# Shaping a minibinder against a DUF167 domain

The target was a DUF167 domain-containing protein from Pirellulaceae: MIEVAVHAKPGASKNVVGGTHDGRLQVRVTAPADKGKANAAIRKVLGKALSIPPSSIELISGATSRQKRFAIDADAQTADRIQNELQRLMTSG

The starting design was an 81-residue helical minibinder: SLKKELEKMMDEIAEAISEVLEKKDLKSLKKLKKKIEKFEKKVKKADKSGELSDKFIKQAKRFLKMKKKRYEQLVEDHKAQ

Computed backbone of the complex, before any changes:
């Protein structure tokens, strides 16, 4: 299981995953700050960026905060790929 | 398709967990429990039908087990409020 700390920016002009804000992976979503909509959108864009199903991504903290943590369930081989992609995304900003 | 239907139910469970964390109320917990129960029944039916790969069914069963455990944690969290 992988945990990823996210800095969320809802209401953005486009969906973007990449860069770092205060040590957190930056995730911009077009969905409004309306609590349920932003969280669902983040799981979808993060899933697309990591090439994994959104259902394997679960919010674990920060439901009403821009500082969120997600758990990612993956087997060992997929976990290595995801860890590498997360590192790449965090440095791309 | 049956696979896509199960995948949608898994996504709905993940969203229902987020709602429990947001609202921290009994209504969202009951909704989550209901979705897990529906998913469990669908997985059992799909397993018996033989339409889906053994790998996918094993993954769905693991997801179900993890989310049942997560639900129990969320119930305990609610009791501590």
């Amino acid at each position: 299981m992988i945990e990823v700390a996210v800095h969320a920016k809802p209401g953005a002009s486009k969906n973007v995953v990449g860069g770092t804000h205060d040590g957190r992976l930056q995730v911009r979503v077009t969905a409004p700050a309306d609590k349920g909509k932003a969280n669902a959108a983040i799981r979808k864009v993060l899933g697309k960026a990591l090439s994994i199903p959104p259902s394997s991504i679960e919010l674990i903290s920060g439901a009403t905060s821009r500082q969120k943590r997600f758990a990612i369930d993956a087997d060992a081989q997929t976990a290595d790929r995801i860890q590498n992609e997360l590192q790449r995304l965090m440095t791309s900003g | 398709s049956l696979k896509k239907e199960l995948e949608k139910m898994m996504d709905e469970i993940a969203e229902a967990i987020s709602e429990v964390l947001e609202k921290k109320d009994l209504k969202s917990l009951k909704k989550l429990k209901k979705k897990i129960e529906k998913f469990e029944k669908k997985v059992k039916k799909a397993d018996k039908s033989g339409e889906l790969s053994d790998k996918f069914i094993k993954q769905a069963k693991r997801f179900l087990k993890m989310k049942k455990k997560r639900y129990e944690q969320l119930v305990e969290d609610h009791k501590a409020q």

The site spanned a target helix bearing Arg43, a short helix containing Ser55, a strand including Glu58, Leu59 and Ile60, and a loop carrying Asp73. The binder met it with helices 1 and 3. Every structure here was computed, and every statement about binding was inferred from those models without any measurement.

## The surface around target Ser55 and Glu58

With A14L in place, predicted binding to the target was stronger than for the starting design. Binder Ala14, in helix 1, had only grazed target Arg43, Ser55 and Ile57, whereas Leu14 rested against Arg43, Ser55 and Glu58. The larger nonpolar side chain probably filled space that a methyl group left open.

Elsewhere, binder Met10 came to lie against Ser55 and binder Glu22 against target Thr64. Binder Ser18 loosened from target Leu59, and Glu22 lost its hydrogen bond to the backbone of target Gly36. This design became the running best.

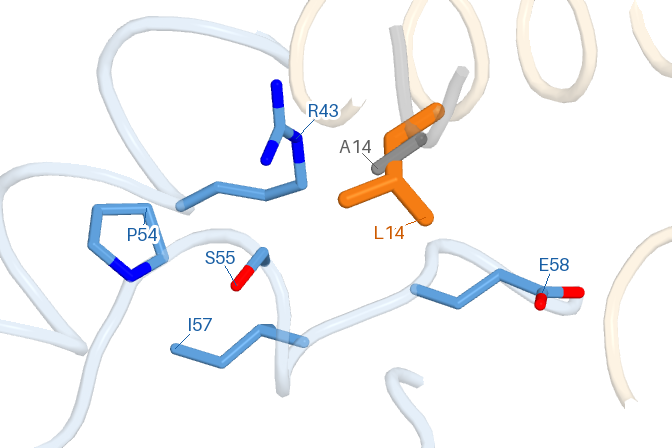
A14L is shown with target Arg43, Ser55, Ile57 and Glu58, with the old side chain in gray, the new one in orange and target residues in blue. These views use one predicted model apiece and draw its polar contacts as dashes; the discussion ignores those that don't recur across predictions.

The Q59H variant was predicted to make little difference. In helix 3, binder Gln59 had no consistent target contact, while His59 formed a hydrogen bond to target Ser55. That bond brought no clear advantage in this design, and the change was set aside.

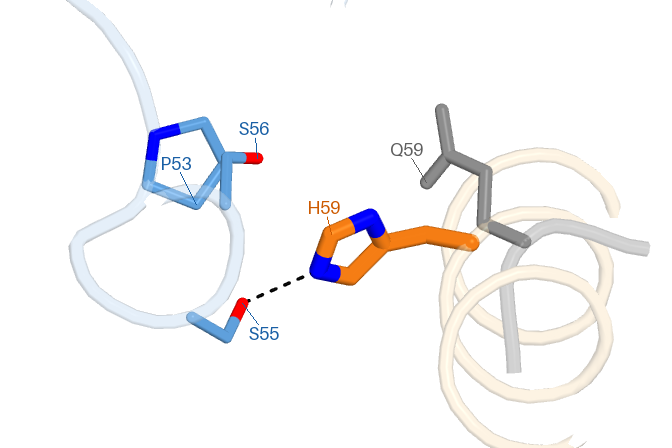
Q59H is shown with target Pro53, Ser55 and Ser56.

The computed effect of L32M on target engagement was a large reduction from the running best. Neither leucine nor methionine at this helix 2 position kept contact with the target, so the contacts did not explain the loss. An effect on the binder's own helix packing was one possibility.

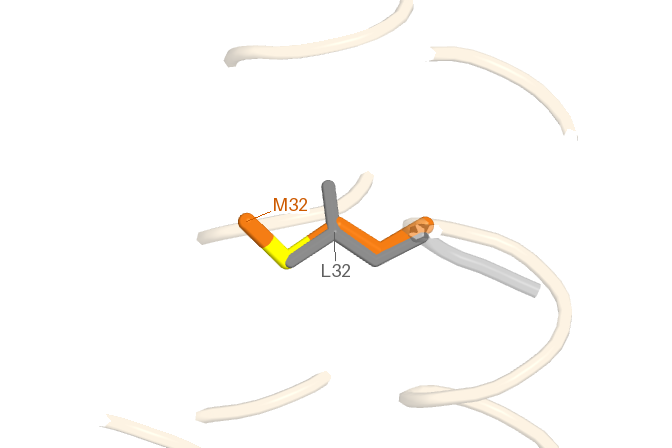
L32M is shown in close-up, with no target residue near enough to draw.

I17T was predicted to make a far poorer binder than the running best. Binder Ile17, in helix 1, had lain against target Glu58, and with threonine the binder could not be placed reliably. Even a glutamate offers nonpolar carbons to lean on, and the smaller, more polar threonine may have covered them poorly.

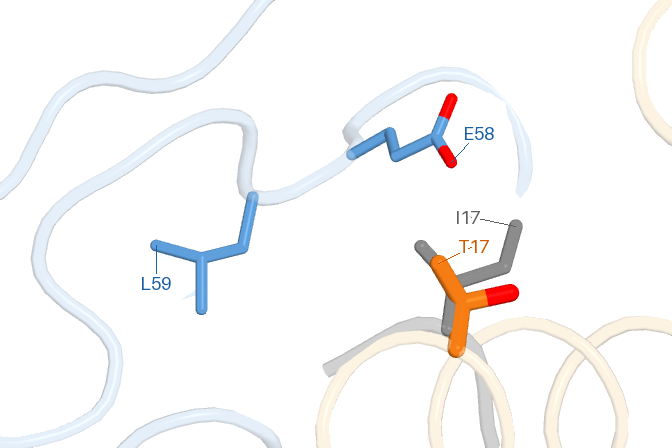
I17T is shown with target Glu58 and Leu59.

With F63S in place, modelled binding was much weaker than for the running best. The ring of binder Phe63, in helix 3, had pressed against target Ser55, but serine made no lasting contact. Removing the ring probably left a gap in the interface.

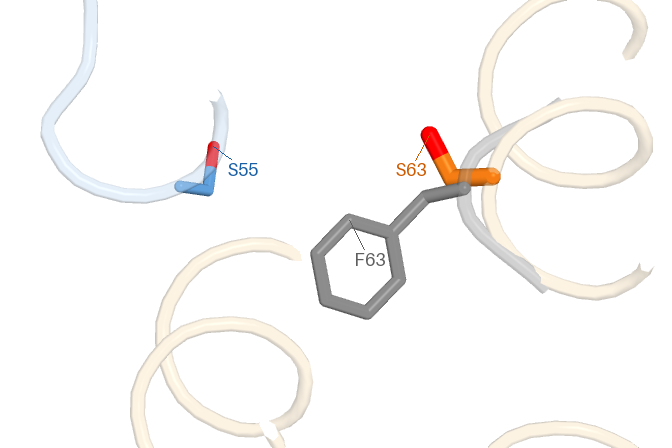
F63S is shown with target Ser55.

## The charges of target Arg43 and Glu58

The computed verdict on D11Q was detrimental. Binder Asp11, in helix 1, had formed a salt bridge with target Arg43, and Gln11 made a hydrogen bond in its place. The neutral amide still reached the arginine but presumably attracted it less than a carboxylate did.

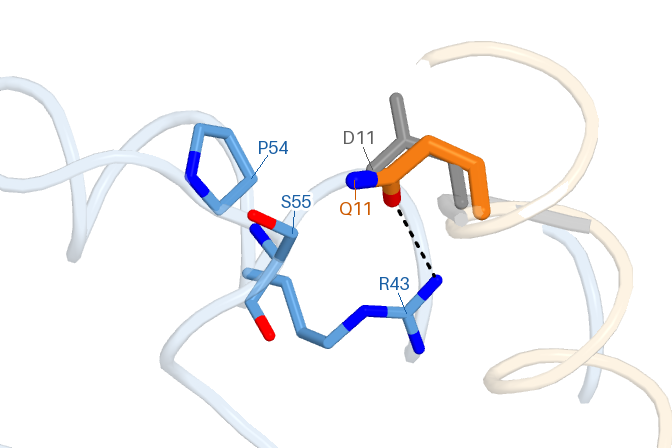
D11Q is shown with target Arg43, Pro54 and Ser55.

R70T sharply reduced predicted engagement relative to the running best. Binder Arg70, in helix 3, had both lain along target Glu58 and formed a salt bridge with it. Threonine lacks the reach and the charge to do the same, which may be why no dependable bound arrangement emerged.

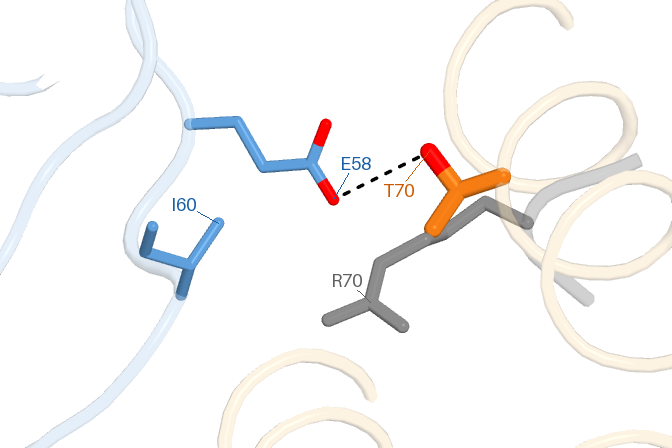
R70T is shown with target Glu58 and Ile60.

K67Q likely made a far poorer binder than the running best, according to the prediction. Binder Lys67, one helical turn from Arg70, had also formed a salt bridge with target Glu58. With glutamine, the binder's position became uncertain. Since glutamine is still fairly long and polar, the missing positive charge seemed the likeliest cause.

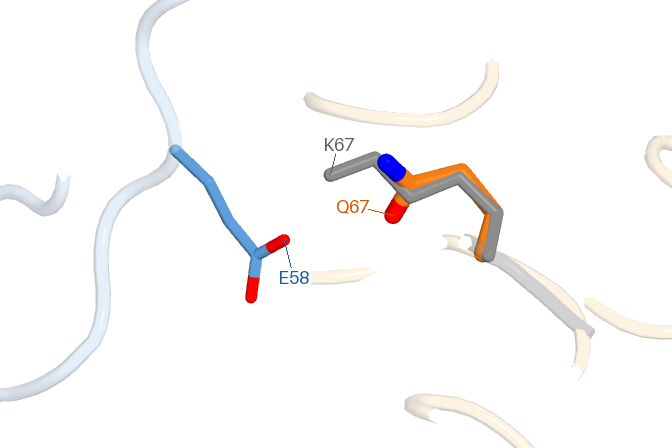
The K67Q variant is laid onto the earlier design's pose, beside target Glu58.

With S18D in place, predicted binding was stronger than for the running best. Binder Ser18, in helix 1, had merely brushed target Asn39, Leu59 and Ala63. Asp18 settled against Asn39 and Leu59 and formed a salt bridge with target Arg43, while binder Asp11 and Glu15 lost their bridges to that arginine.

A charge pair supported by close packing may have been worth more than those it displaced. The design carrying A14L and S18D became the running best.

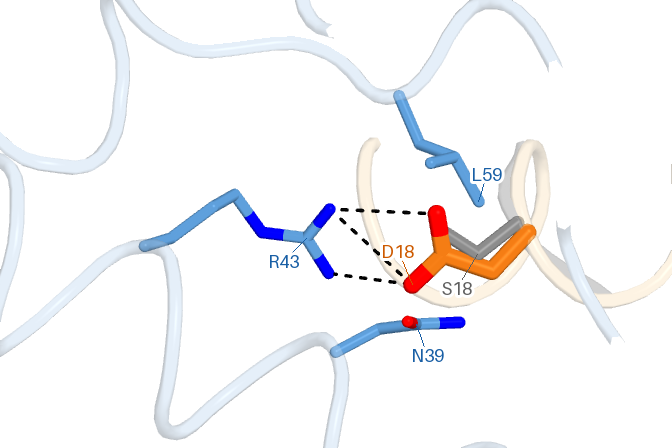
S18D is shown with target Asn39, Arg43 and Leu59.

The R70H variant was predicted to be strongly detrimental. Binder His70 still touched target Glu58, but a hydrogen bond replaced the arginine's salt bridge. Histidine is shorter and mostly uncharged at neutral pH. Together with R70T, this suggested that the position needed a long, positively charged side chain.

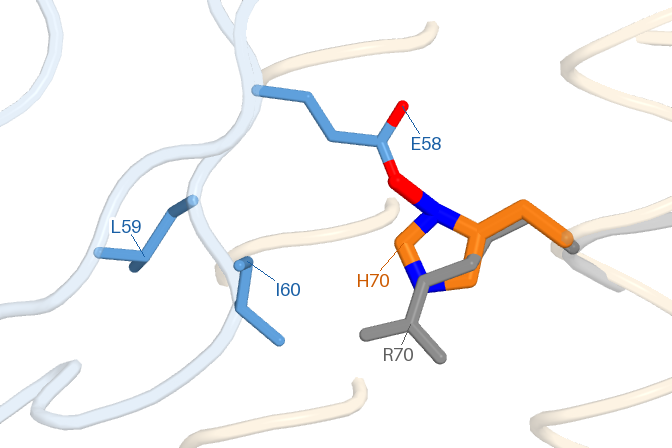
R70H is shown with target Glu58, Leu59 and Ile60.

## Along the target from Pro53 to Thr64

Q59H, now made alongside Asp18, improved computed engagement relative to the running best. Where binder Gln59 had no regular partner, His59 again formed a hydrogen bond to target Ser55, and this time it also rested against target Pro53. Binder Arg62 added packing to its salt bridge with target Asp73.

These extra contacts may explain why a previously neutral change now helped, a reason to retest changes once the rest of a design has moved on. The running best now carried A14L, S18D and Q59H.

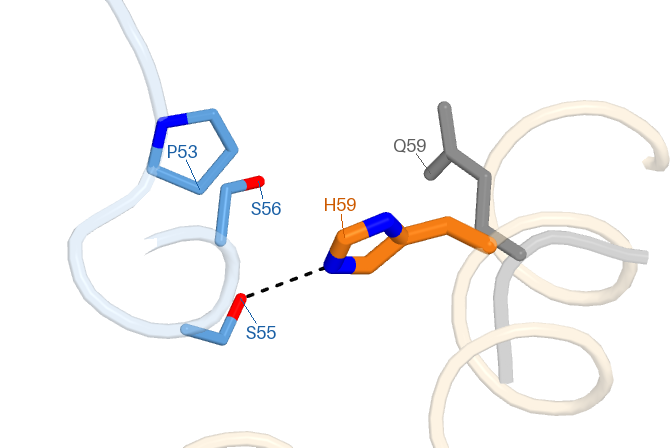
Q59H is shown in the Asp18 design with target Pro53, Ser55 and Ser56.

R70H, repeated with His59 present, was expected to give a far poorer binder than the running best. Binder His70 again kept its packing on target Glu58 but traded the salt bridge for a hydrogen bond. Binder Ile17 also lost contact with Glu58. The gain at position 59 apparently could not make up for the missing charge.

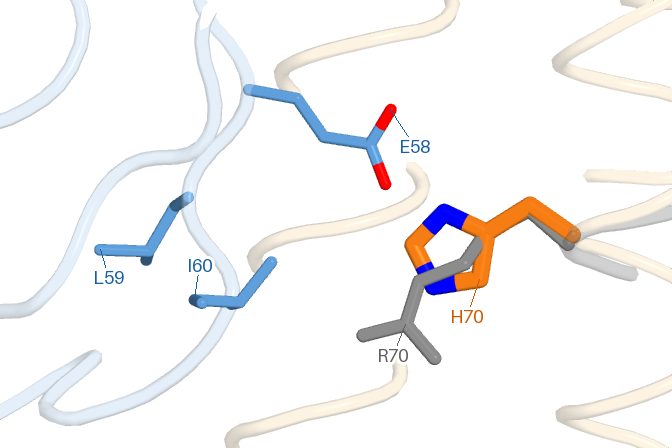
R70H is shown in the His59 design with target Glu58, Leu59 and Ile60.

With L21W in place, predicted binding was far weaker than for the running best. Binder Leu21, in helix 1, had nestled against target Leu59 and Ile60. Trp21 kept the Ile60 contact but exchanged packing on Leu59 for a hydrogen bond to its backbone. The bulky, rigid ring probably fitted this nonpolar patch less well, despite the new bond.

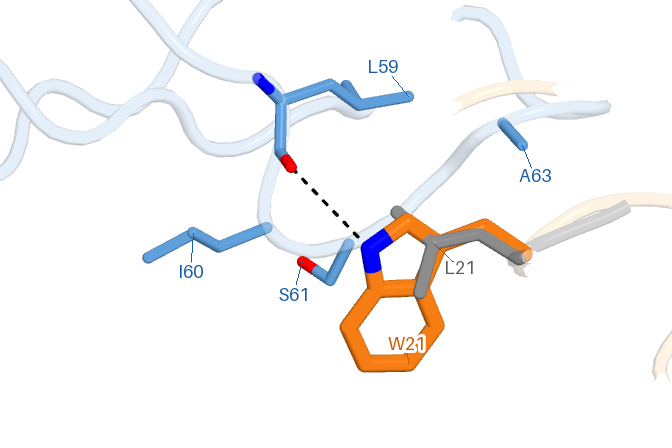
L21W is shown with target Leu59, Ile60, Ser61 and Ala63.

E22A was computed to be inconsequential. Binder Glu22, in helix 1, had leaned on target Thr64, whereas Ala22 only skimmed Ala63 and Thr64. The glutamate's contact therefore seemed to contribute little, and the running best was unchanged.

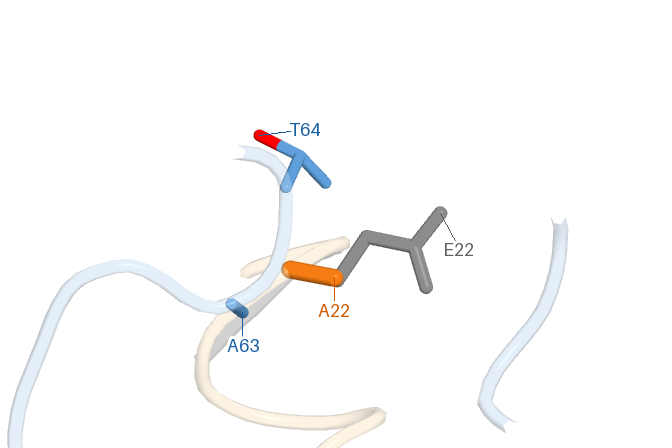
E22A is shown with target Ala63 and Thr64.

## The binder's helix 3 and the loop before it

E51K left predicted engagement comparable to the running best. This binder loop position had no sustained target contact as either glutamate or lysine, which probably explains why reversing its charge mattered so little. The change was not kept.

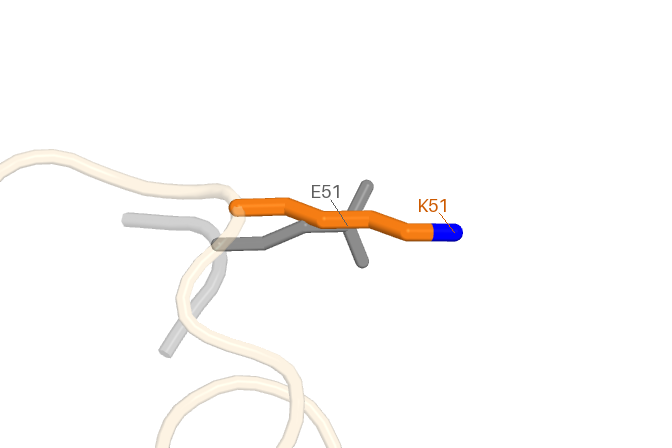
E51K is shown in close-up, with no target residue within drawing range.

R62H gave a binder predicted to be on par with the running best, and it was not carried forward. Binder Arg62 had packed against target Asp73 and formed a salt bridge with it, while His62 made only a hydrogen bond. The same substitution had been costly at position 70, suggesting that the charge pair with Asp73 mattered less than the pairing with Glu58.

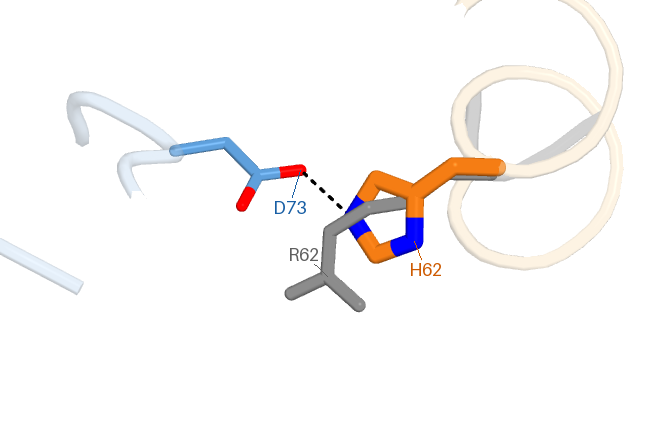
R62H is shown with target Asp73.

With F63M in place, modelled binding was much weaker than for the running best. Binder Met63 still lay against target Ser55, as phenylalanine had. However, binder His59 lost its hydrogen bond to Ser55, and binder Arg62 lost its packing on target Asp73. With serine also unfavorable here, the broad, rigid ring appeared to supply a fit that a flexible nonpolar chain could not, perhaps steadying its neighbors too.

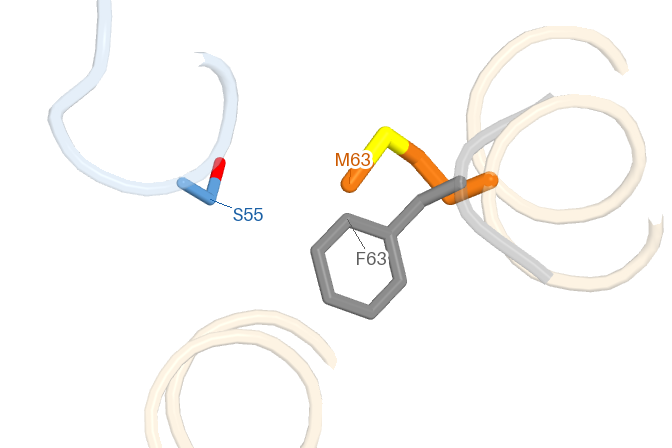
F63M is shown with target Ser55.

The predicted verdict on A60S was neutral, and the running best stood. Although it sat beside binder His59 in helix 3, neither alanine nor serine at position 60 made steady contact with the target. The added hydroxyl seemed to be tolerated without contributing.

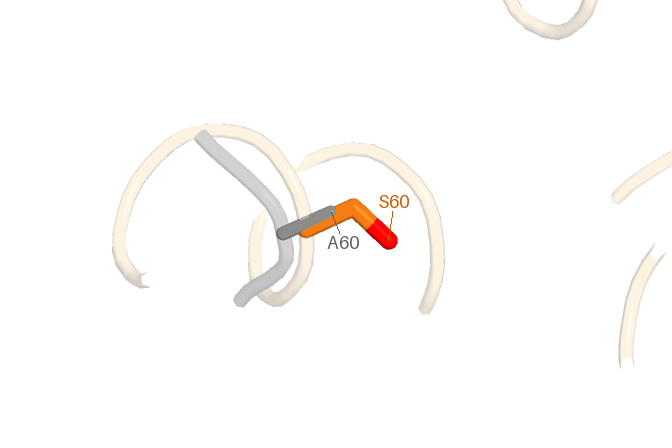
A60S is shown in close-up, with no target residue close enough to appear.

## The whole interface

The best design overall carried A14L, S18D and Q59H. It was predicted to bind far better than the starting design, and its interface was modelled with confidence.

Its sequence was: SLKKELEKMMDEILEAIDEVLEKKDLKSLKKLKKKIEKFEKKVKKADKSGELSDKFIKHAKRFLKMKKKRYEQLVEDHKAQ

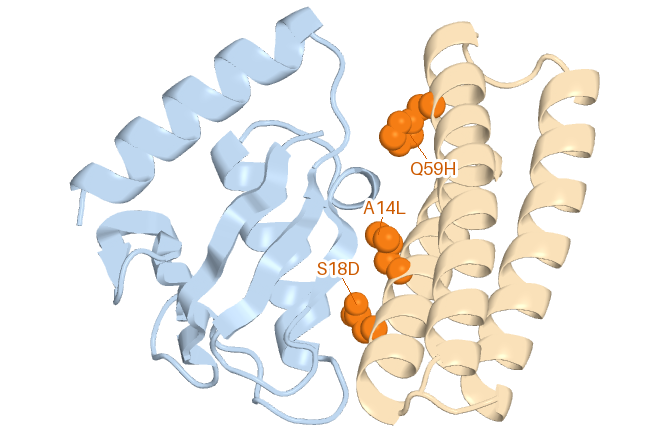
The whole final complex is shown with the target in pale blue, the binder in pale orange and the side chains that differ from the start as orange spheres.

For this target, the predictions favored surrounding Glu58 with positive charge from binder Lys67 and Arg70 and nonpolar packing from binder Leu14 and Ile17. Target Arg43 was best served by a nearby carboxylate, finally binder Asp18. Around target Ser55, the models preferred the aromatic ring of binder Phe63 and, once Asp18 was present, a histidine at binder position 59 that also reached target Pro53. Target Leu59 and Ile60 suited the moderate, aliphatic bulk of binder Leu21.

Binder positions 22, 51, 60 and 62 tolerated the changes tried. The predictions argued against neutralizing the partners of Glu58 or Arg43, giving binder position 17 a smaller polar side chain, removing the ring at 63 or putting tryptophan at 21. They also favored retaining binder Leu32, even though it made no steady contact with the target.